Reading an antibody interface with an ABM domain-containing protein

The binder covers a surface where helix, loop and strand meet on an ABM domain-containing protein from Actinomycetes. Prolines, alanines and a phenylalanine lie there beside charged side chains and exposed backbone. The structures and outcomes here are computational, with a model's prediction, rather than an experiment, deciding each comparison.

Target: MAVVRTTRFQVDPEVVDEFLRRRAVMIDTLRQAFPGLVQARLARVDERTWVDTWLWESAEHVQAALGGAATIPAVPAAFELVSDAEAEQAEVVDAR

Starting antibody Fv: VH: EVQLVESGGGLVQPGGSLRLSCAASGFTIRTYFIHWVRQAPGKGLEWVGAIYAGLDYINYADSVKGRFTISADTSKNTAYLQMNSLRAEDTAVYYCARNLTNSFIAYLAYWGQGTLVTVSS VL: DIQMTQSPSSLSASVGDRVTITCRASQVIYDKLAWYQQKPGKAPKLLIYAADNLQSGVPSRFSGSGSGTDFTLTISSLQPEDFATYYCQQAYNLLPTFGQGTKVEIK

Co-folded model of the target and the binder:
């Protein structure tokens, strides 16, 4: 069953371009290492606040990626520019 | 003032279980990595595992994976280390520590005083 | 795992000496290196982060250098309160690892 993992965090406006670059490297690296990431969509709430929505094929795919991310330096590299990150996960029950 | 206080250490027999607590004040643990680091008597520092509660991210050293469980209760601002199937080599002072900032880079700037776990027949 | 190897394992020195401790990572970690001081019966204390940044409240006689795989902690003029064990630690990934420690003793 597909799941959505949504992360909300802060990024200093002065480093947004670098954050976007590091995020792209992180996503590319994770996709090469782990199956099941369908889509990653980053949205800006305001000048500092962002919401990142990742659609996964299943909760099992999320767990495998979270477990394996520990050895992937691109992950802490992207999150170095992020503060106050929080996530929630929800089952997809309808998509159009 | 950032403070971390460990508790729950004691004497336990091999195969036994023990739960340690890391009570935090001066910040919310929800958006910081909280690490467990142990030190066997006369030995060096060994990272045990860590939790970032707001991301549901938990990770363990290979030496304790499957036997130890890290959790947090953000309403009590407290992290926990549940230790099961304890062995003599788990005898150590256990510290909890927090990163310098709420980023992922593990520069461990704040430490508790430690709590001693002794696993002995 | 990224292994961290410190050298020497111990050393004896006198007050006023210049002390150098080295740390080598088993792979490139760029500048993601921390140094800690630990006195008997106490928790470790962060001295240096990101290889060469001095933590708040740490005396300026402590300095760090290096990048890549080879790192150095220097105490420019050893003081009586500096007799302790020192640890390096990599922060390059989400599996932090420590060096085995270097004990600095009174000669």
């Amino acid at each position: 069953m597909a799941v959505v993992r949504t992360t909300r965090f802060q990024v200093d406006p002065e480093v947004v371009d670098e954050f976007l670059r590091r995020r792209a490297v992180m996503i590319d690296t994770l996709r090469q290492a782990f199956p099941g990431l369908v889509q990653a969509r980053l949205a800006r709430v305001d000048e500092r606040t962002w919401v990142d929505t990742w659609l996964w094929e299943s909760a099992e795919h999320v767990q495998a990626a979270l477990g394996g991310a520990a050895t992937i330096p691109a992950v802490p590299a992207a999150f170095e520019l992020v503060s106050d990150a929080e996530a929630e996960q929800a089952e997809v029950v309808d998509a159009r | 003032e950032v403070q971390l206080v460990e508790s729950g250490g004691g004497l336990v027999q091999p195969g036994g279980s023990l739960r340690l607590s890391c009570a935090a004040s001066g910040f919310t643990i929800r958006t910081y990595f909280i690490h467990w680091v142990r030190q066997a008597p006369g030995k060096g520092l060994e990272w045990v595992g860590a939790i970032y509660a707001g991301l549901d991210y938990i990770n363990y050293a290979d030496s304790v994976k499957g036997r130890f469980t890290i959790s947090a209760d953000t309403s009590k601002n407290t992290a926990y280390l549940q230790m099961n199937s304890l062995r003599a080599e788990d005898t150590a002072v256990y510290y909890c520590a927090r990163n310098l900032t709420n980023s992922f880079i593990a520069y461990l700037a704040y430490w508790g005083q430690g709590t001693l776990v002794t696993v002995s027949s | 795992d990224i292994q961290m190897t410190q050298s020497p394992s111990s050393l004896s020195a006198s007050v006023g000496d210049r002390v150098t401790i080295t740390c080598r990572a088993s792979q490139v970690i760029y500048d993601k290196l921390a140094w800690y001081q630990q006195k008997p019966g106490k928790a470790p204390k962060l001295l240096i982060y990101a290889a060469d940044n001095l933590q708040s409240g740490v005396p300026s006689r402590f300095s760090g250098s290096g990048s890549g795989t080879d790192f150095t902690l220097t105490i420019s003029s050893l003081q009586p309160e500096d007799f302790a064990t020192y640890y390096c630690q990599q922060a390059y990934n989400l599996l932090p690892t420590f060096g085995q420690g270097t004990k600095v003793e009174i000669k």

Binder residues carry H: for the heavy chain or L: for the light chain, and target residues have no prefix. Numbering is sequential along each chain. Each mutant is made from, and compared with, the best design so far.

Is the H:Y52R mutant predicted to be a better binder than the starting design? No, it is a poorer one. In CDR-H2, the tyrosine rests against A85 and hydrogen-bonds to its backbone. Arginine keeps the bond but loses the packing, while H:T31 leaves D84 and H:Y57 loses its bond to the A70 backbone. A flexible, charged chain probably covers this small residue less well than a ring.

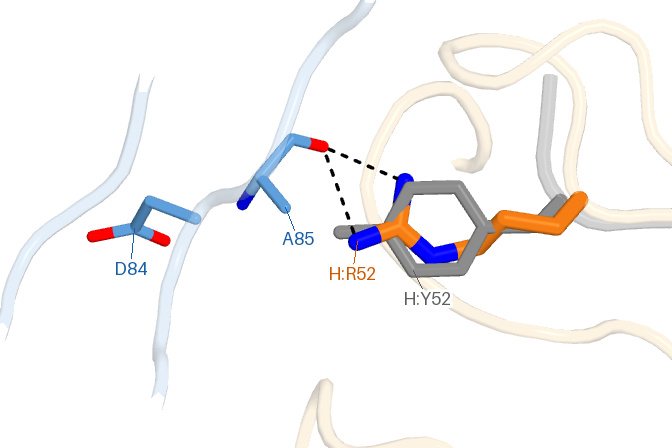
H:Y52R beside D84 and A85, with the old side chain gray, the new one orange and target residues blue. These views use one predicted model apiece and draw its polar contacts as dashes; the text goes by what most predictions agree on, which may be fewer bonds.

Does H:F104L strengthen or weaken the modelled complex? It strengthens it, and the replacement is kept. This CDR-H3 phenylalanine lies against V75, P76 and F79 on a helix. Leucine holds only P76 and F79, and H:L55 loses touch with A87. Lost contacts do not explain a gain, but the smaller side chain may fit this nonpolar patch more comfortably.

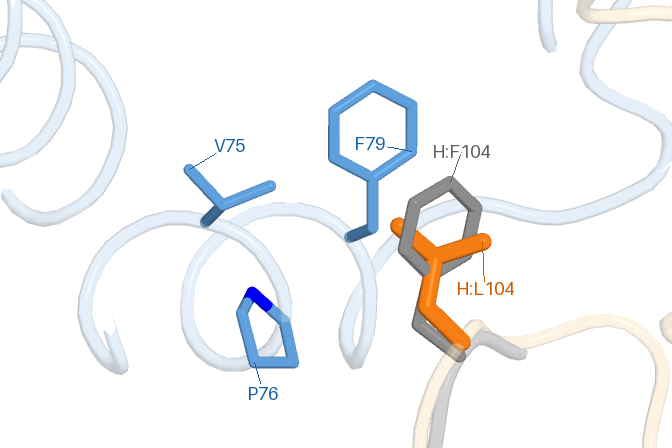
H:F104L with V75, P76 and F79.

Does H:N102I improve predicted binding? No, it makes it far worse. The CDR-H3 asparagine sits against S83 and hydrogen-bonds to D84, including its backbone. With isoleucine, the model cannot place the binder reliably. Isoleucine's side chain cannot make those bonds, which suggests that this target loop needs a polar partner.

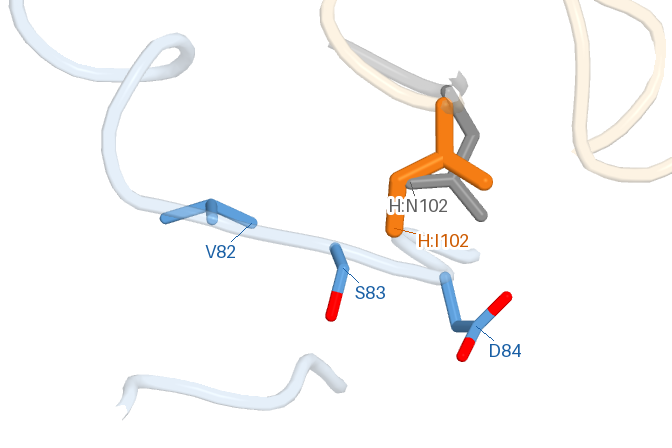
H:N102I laid onto the earlier design's pose, near V82, S83 and D84.

Is the H:L104Y version expected to bind better than the best design so far? No, it is much poorer. Tyrosine keeps P76 and F79 and regains V75, and H:L55 returns to A87. These are the contacts phenylalanine made, so they do not explain the drop. The hydroxyl may be awkward to accommodate on a nonpolar surface.

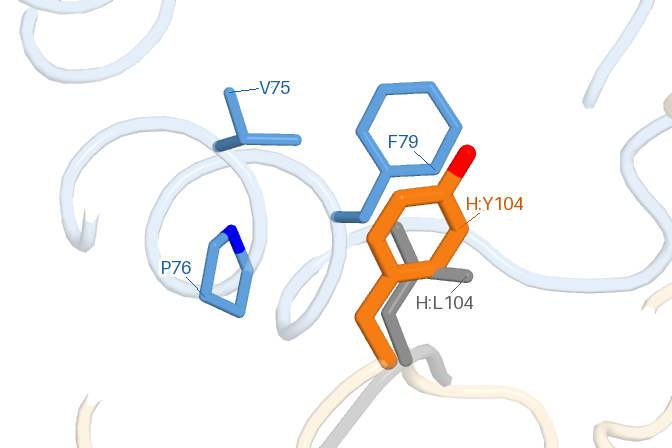
H:L104Y with V75, P76 and F79.

Do H:S103G, H:L104F and H:I105A together strengthen or weaken the predicted complex? They do neither, and are not kept. Glycine and alanine give up the packing against E80, with glycine only grazing F79 and V82. Phenylalanine reaches V75 again, H:L55 regains A87, and H:N102 loses a hydrogen bond to D84. Gains may offset losses, or the packing against E80 may matter little.

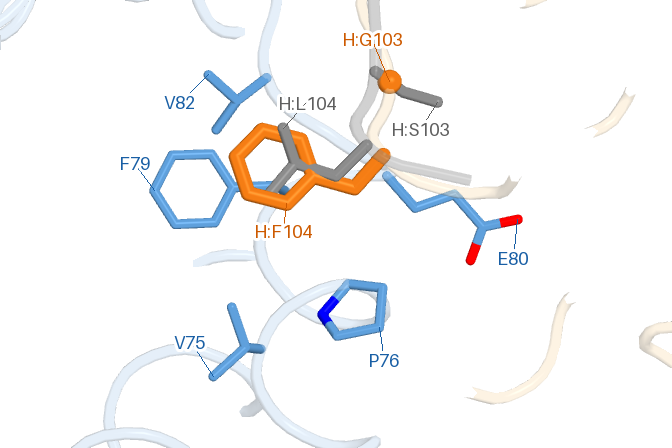
H:L104F and H:S103G with V75, P76, F79, E80 and V82.

Does the pair H:I34V and L:N93I improve computed binding? Yes, and both are carried forward. In CDR-L3, asparagine touches T71, whereas isoleucine spans T71 and P73, a sensible match of nonpolar side chain to proline ring. Position H:34, in CDR-H1, has no lasting target contact in either form. The added packing is a plausible cause, though neither replacement is tested alone.

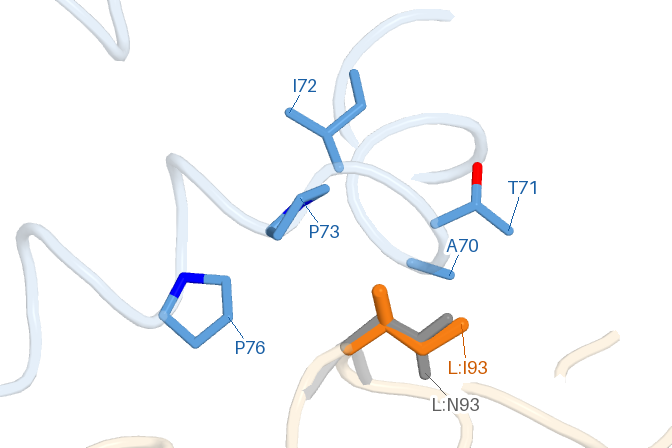
L:N93I with A70, T71, I72, P73 and P76.

Is the L:K32R mutant a better binder in the model? No, the two are on par, and lysine stays. Either residue forms a salt bridge from CDR-L1 to E80. Arginine also brings its charge near the positive R22, and H:N102 loses its bond to the D84 backbone. Preserving the salt bridge may be what matters most here.

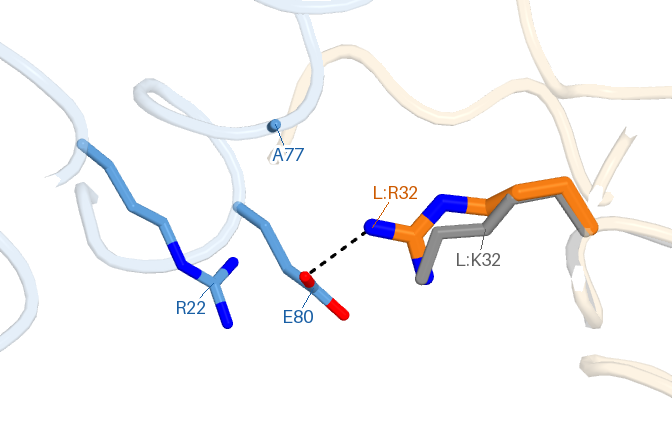
L:K32R with R22, A77 and E80.

Do H:L55V and H:L104V strengthen or weaken the modelled complex? They weaken it greatly. In CDR-H2, H:V55 keeps the backbone hydrogen bond to R5 and the contact with A85, but no longer reaches E86. H:V104 still meets P76 and F79. H:T31 also loses E86, and H:Y57 loses its bonds to the L66 and A70 backbone. Valine may be too short at either position.

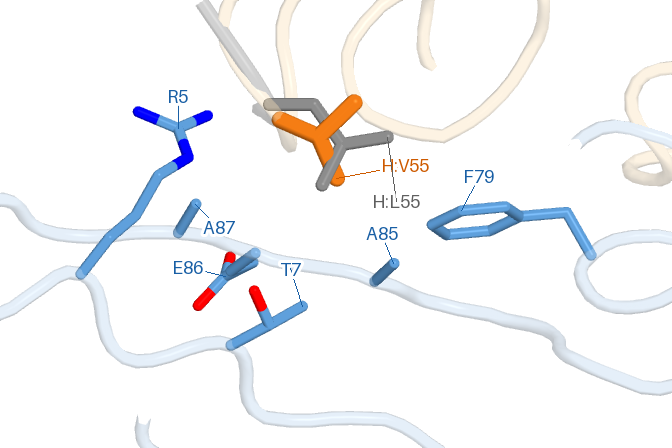
H:L55V with R5, T7, F79, A85, E86 and A87.

Does L:L95M improve predicted binding? No, it is roughly neutral, so leucine remains. Both side chains lean on A70 from CDR-L3. The methionine mutant adds a hydrogen bond between its backbone and that of A70, but H:L104 slips off P76. These similarly sized nonpolar residues appear to serve about equally well.

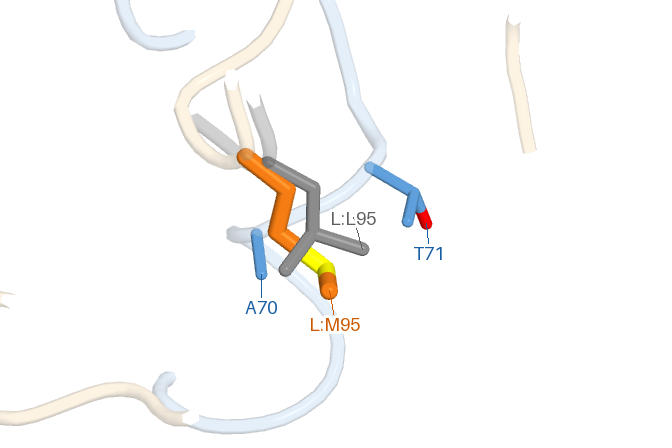
L:L95M with A70 and T71.

Is the version with H:Y52F, H:L55V and L:I93M predicted to be the better binder? No, it is far poorer. The model finds no dependable arrangement, so new contacts cannot be read. Phenylalanine lacks the hydroxyl that tyrosine can offer the A85 backbone, valine shortens the side chain against A85 and E86, and methionine changes the shape facing T71 and P73. Any of these could contribute.

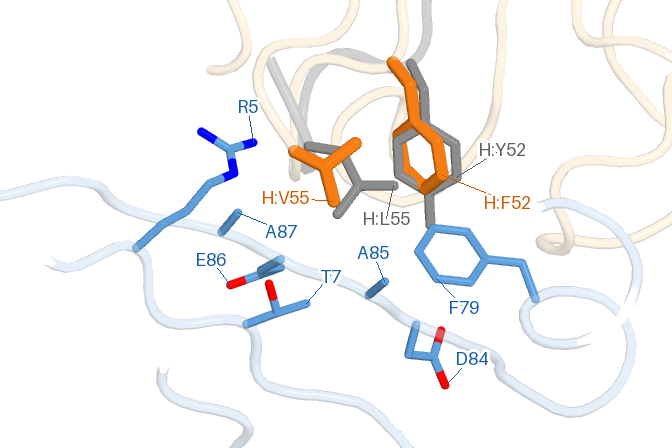
H:L55V and H:Y52F with R5, F79, D84, A85, E86 and A87.

Do H:L55F, H:L104W and L:L94G strengthen or weaken the computed complex? They weaken it sharply. H:F55 loses E86 but spreads onto T7, L66, F79 and A87, and H:D56 gains a salt bridge with R5. However, H:W104 loses P76, H:Y57 leaves L66, and H:T31 leaves D84. In CDR-L3, L:G94 keeps its backbone bond to A70 without leucine's packing against A70 and P76. Uncovering P76 may outweigh the gains.

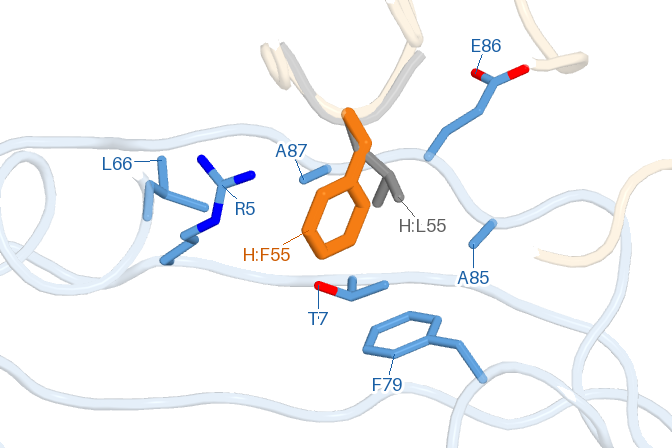
H:L55F with R5, T7, L66, F79, A85, E86 and A87.

Do H:Y52H, H:D56F and L:Y92L improve modelled binding? No, they make it much worse. Histidine only brushes A85, without tyrosine's hydrogen bond, and H:Y57 loses its bond to A70. H:F56 settles against A87 and E88, where aspartate hardly made contact, and L:L92 in CDR-L3 keeps tyrosine's contact with P73. The loosened hold on A85 is a likely contributor, though it is not isolated.

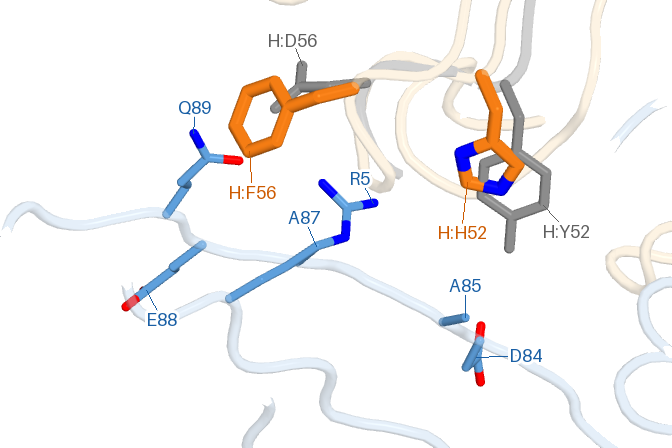
H:D56F and H:Y52H with R5, D84, A85, A87 and E88.

Is the mutant with H:L55I, L:Y92I and L:L94A expected to be a better binder? No, it is far poorer, and its placement is uncertain. The original side chains cover A85 and E86, P73, and A70 and P76, respectively. All the replacements are nonpolar, so altered branching or reduced size may be responsible, but the effect cannot be assigned to one position.

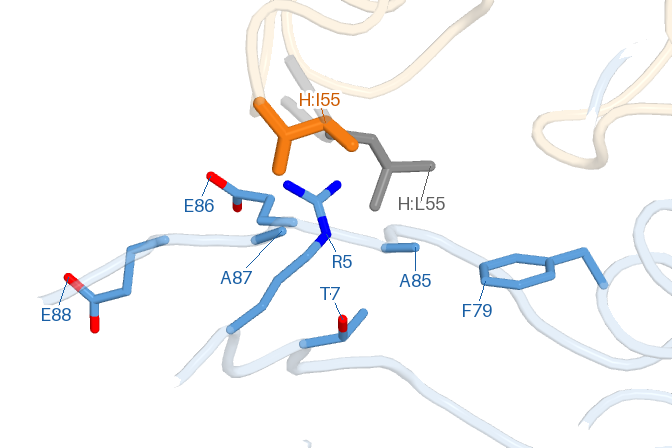
H:L55I laid onto the earlier design's pose, near R5, F79, A85, E86 and A87.

Do H:Y52S and H:L55Y strengthen or weaken the predicted complex? They weaken it considerably. Serine loses hold of A85, and H:Y55 trades E86 for F79. H:T31 leaves D84 and E86, and H:Y57 loses its bond to A70. New bonds from H:D56 to R5 and L:L95 to A70 evidently fail to compensate, perhaps because so much is lost along D84 to E86.

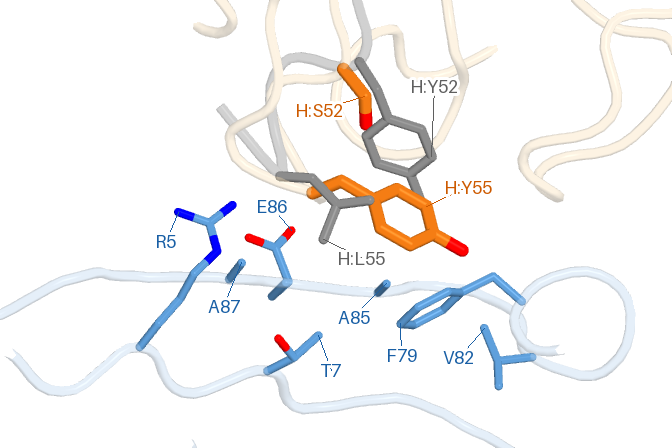
H:L55Y and H:Y52S with R5, F79, A85, E86 and A87.

Do H:Y57L, H:S103G and L:K32R improve computed binding? Yes, and all three are kept. In CDR-H2, H:L57 only skims L66, giving up tyrosine's bonds to the L66 and A70 backbone. H:G103 leaves E80, while L:R32 keeps its salt bridge there, close to R22. H:N102 loses a bond to D84, but H:L55 gains F79, H:I105 gains P76, and H:D56 pairs with R5. Smaller side chains may let the loops settle differently. L:K32R was neutral alone, and the other two are not isolated.

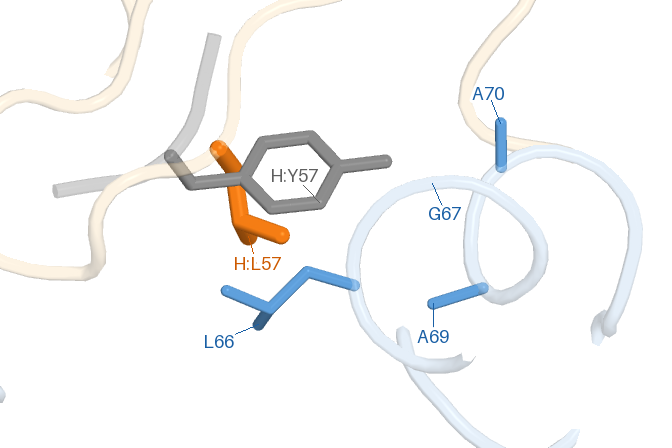
H:Y57L with L66, G67, A69 and A70.

Is the version with H:Y52H, H:D56L and L:Y92I predicted to bind better than the best design so far? No, it is poorer. Histidine again lacks the bond to the A85 backbone, and leucine cannot keep aspartate's salt bridge with R5. L:I92 still meets P73, but H:T31 loses E86. The missing polar interactions offer a reasonable explanation.

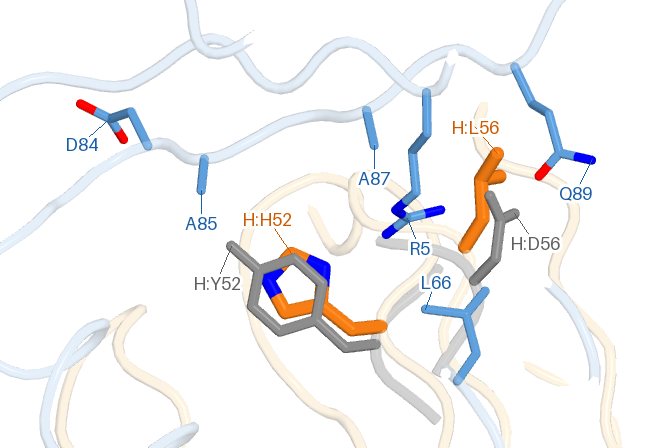
H:D56L and H:Y52H with R5, L66, D84, A85 and A87.

Does L:Y92F strengthen or weaken the modelled complex? It does neither, and tyrosine is retained. Both rings lie against P73, with no other contact changing. The hydroxyl therefore seems dispensable here, leaving the ring to do the work.

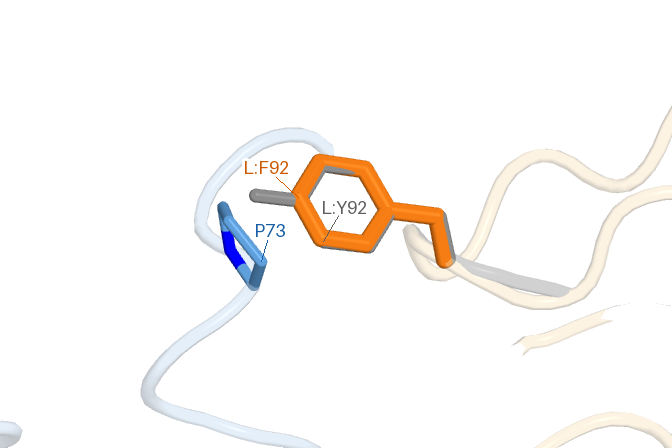
L:Y92F with P73.

Do H:L57G, L:R32P and L:L95V improve predicted binding? No, they make it far worse, and the model cannot settle on a trustworthy complex. Proline removes the charge that pairs with E80 and may distort CDR-L1. Glycine adds flexibility near L66, and valine shortens the side chain facing A70. Losing the salt bridge is a plausible cause, but the replacements cannot be separated.

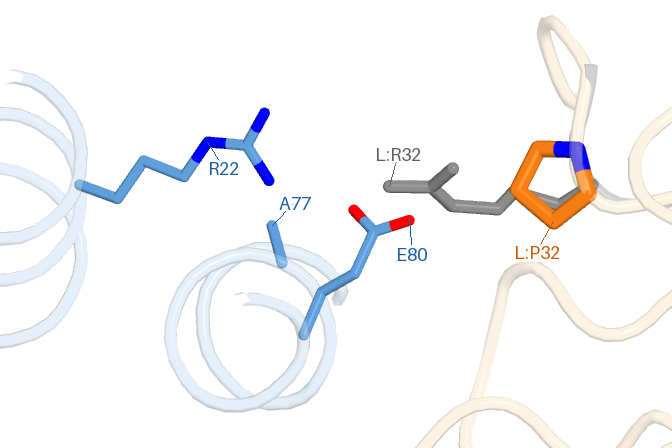
L:R32P laid onto the earlier design's pose, near R22, A77 and E80.

The best design overall carries H:I34V, H:Y57L, H:S103G, H:F104L, L:K32R and L:N93I. It is predicted to bind far better than the start, and its interface is modelled with confidence.

Final design: VH: EVQLVESGGGLVQPGGSLRLSCAASGFTIRTYFVHWVRQAPGKGLEWVGAIYAGLDLINYADSVKGRFTISADTSKNTAYLQMNSLRAEDTAVYYCARNLTNGLIAYLAYWGQGTLVTVSS VL: DIQMTQSPSSLSASVGDRVTITCRASQVIYDRLAWYQQKPGKAPKLLIYAADNLQSGVPSRFSGSGSGTDFTLTISSLQPEDFATYYCQQAYILLPTFGQGTKVEIK

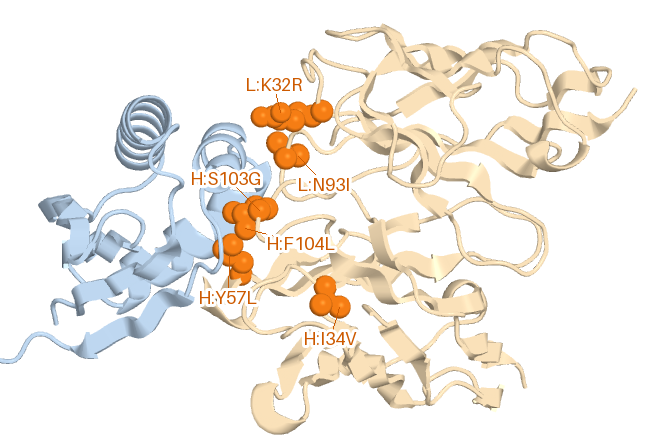
The whole final complex, with the target pale blue, the binder pale orange and side chains that differ from the start as orange spheres.

Along D84 to A87 and the neighboring R5, the predictions favor well-placed polar partners: H:N102 for D84, H:Y52 for the A85 backbone, H:R30 for E86 and H:D56 for R5. The backbones of H:G54 and H:L55 bond to A87 and R5. Every mutant replacing H:Y52 or H:L55 fares worse, although only H:Y52R tests either position alone.

Across A70 to F79, they favor nonpolar side chains of the right size: leucine at H:104 and L:94, isoleucine at L:93, tyrosine or phenylalanine at L:92, and leucine or methionine at L:95. For E80, they accept lysine or arginine at L:32.

The clearest things to avoid in the model are isoleucine at H:102, tyrosine at H:104 and arginine at H:52, with combined mutants also cautioning against shrinking L:94 or removing the charge at L:32. Extra contacts alone are a poor guide, since the predictions favor side chains that match this surface in shape and polarity.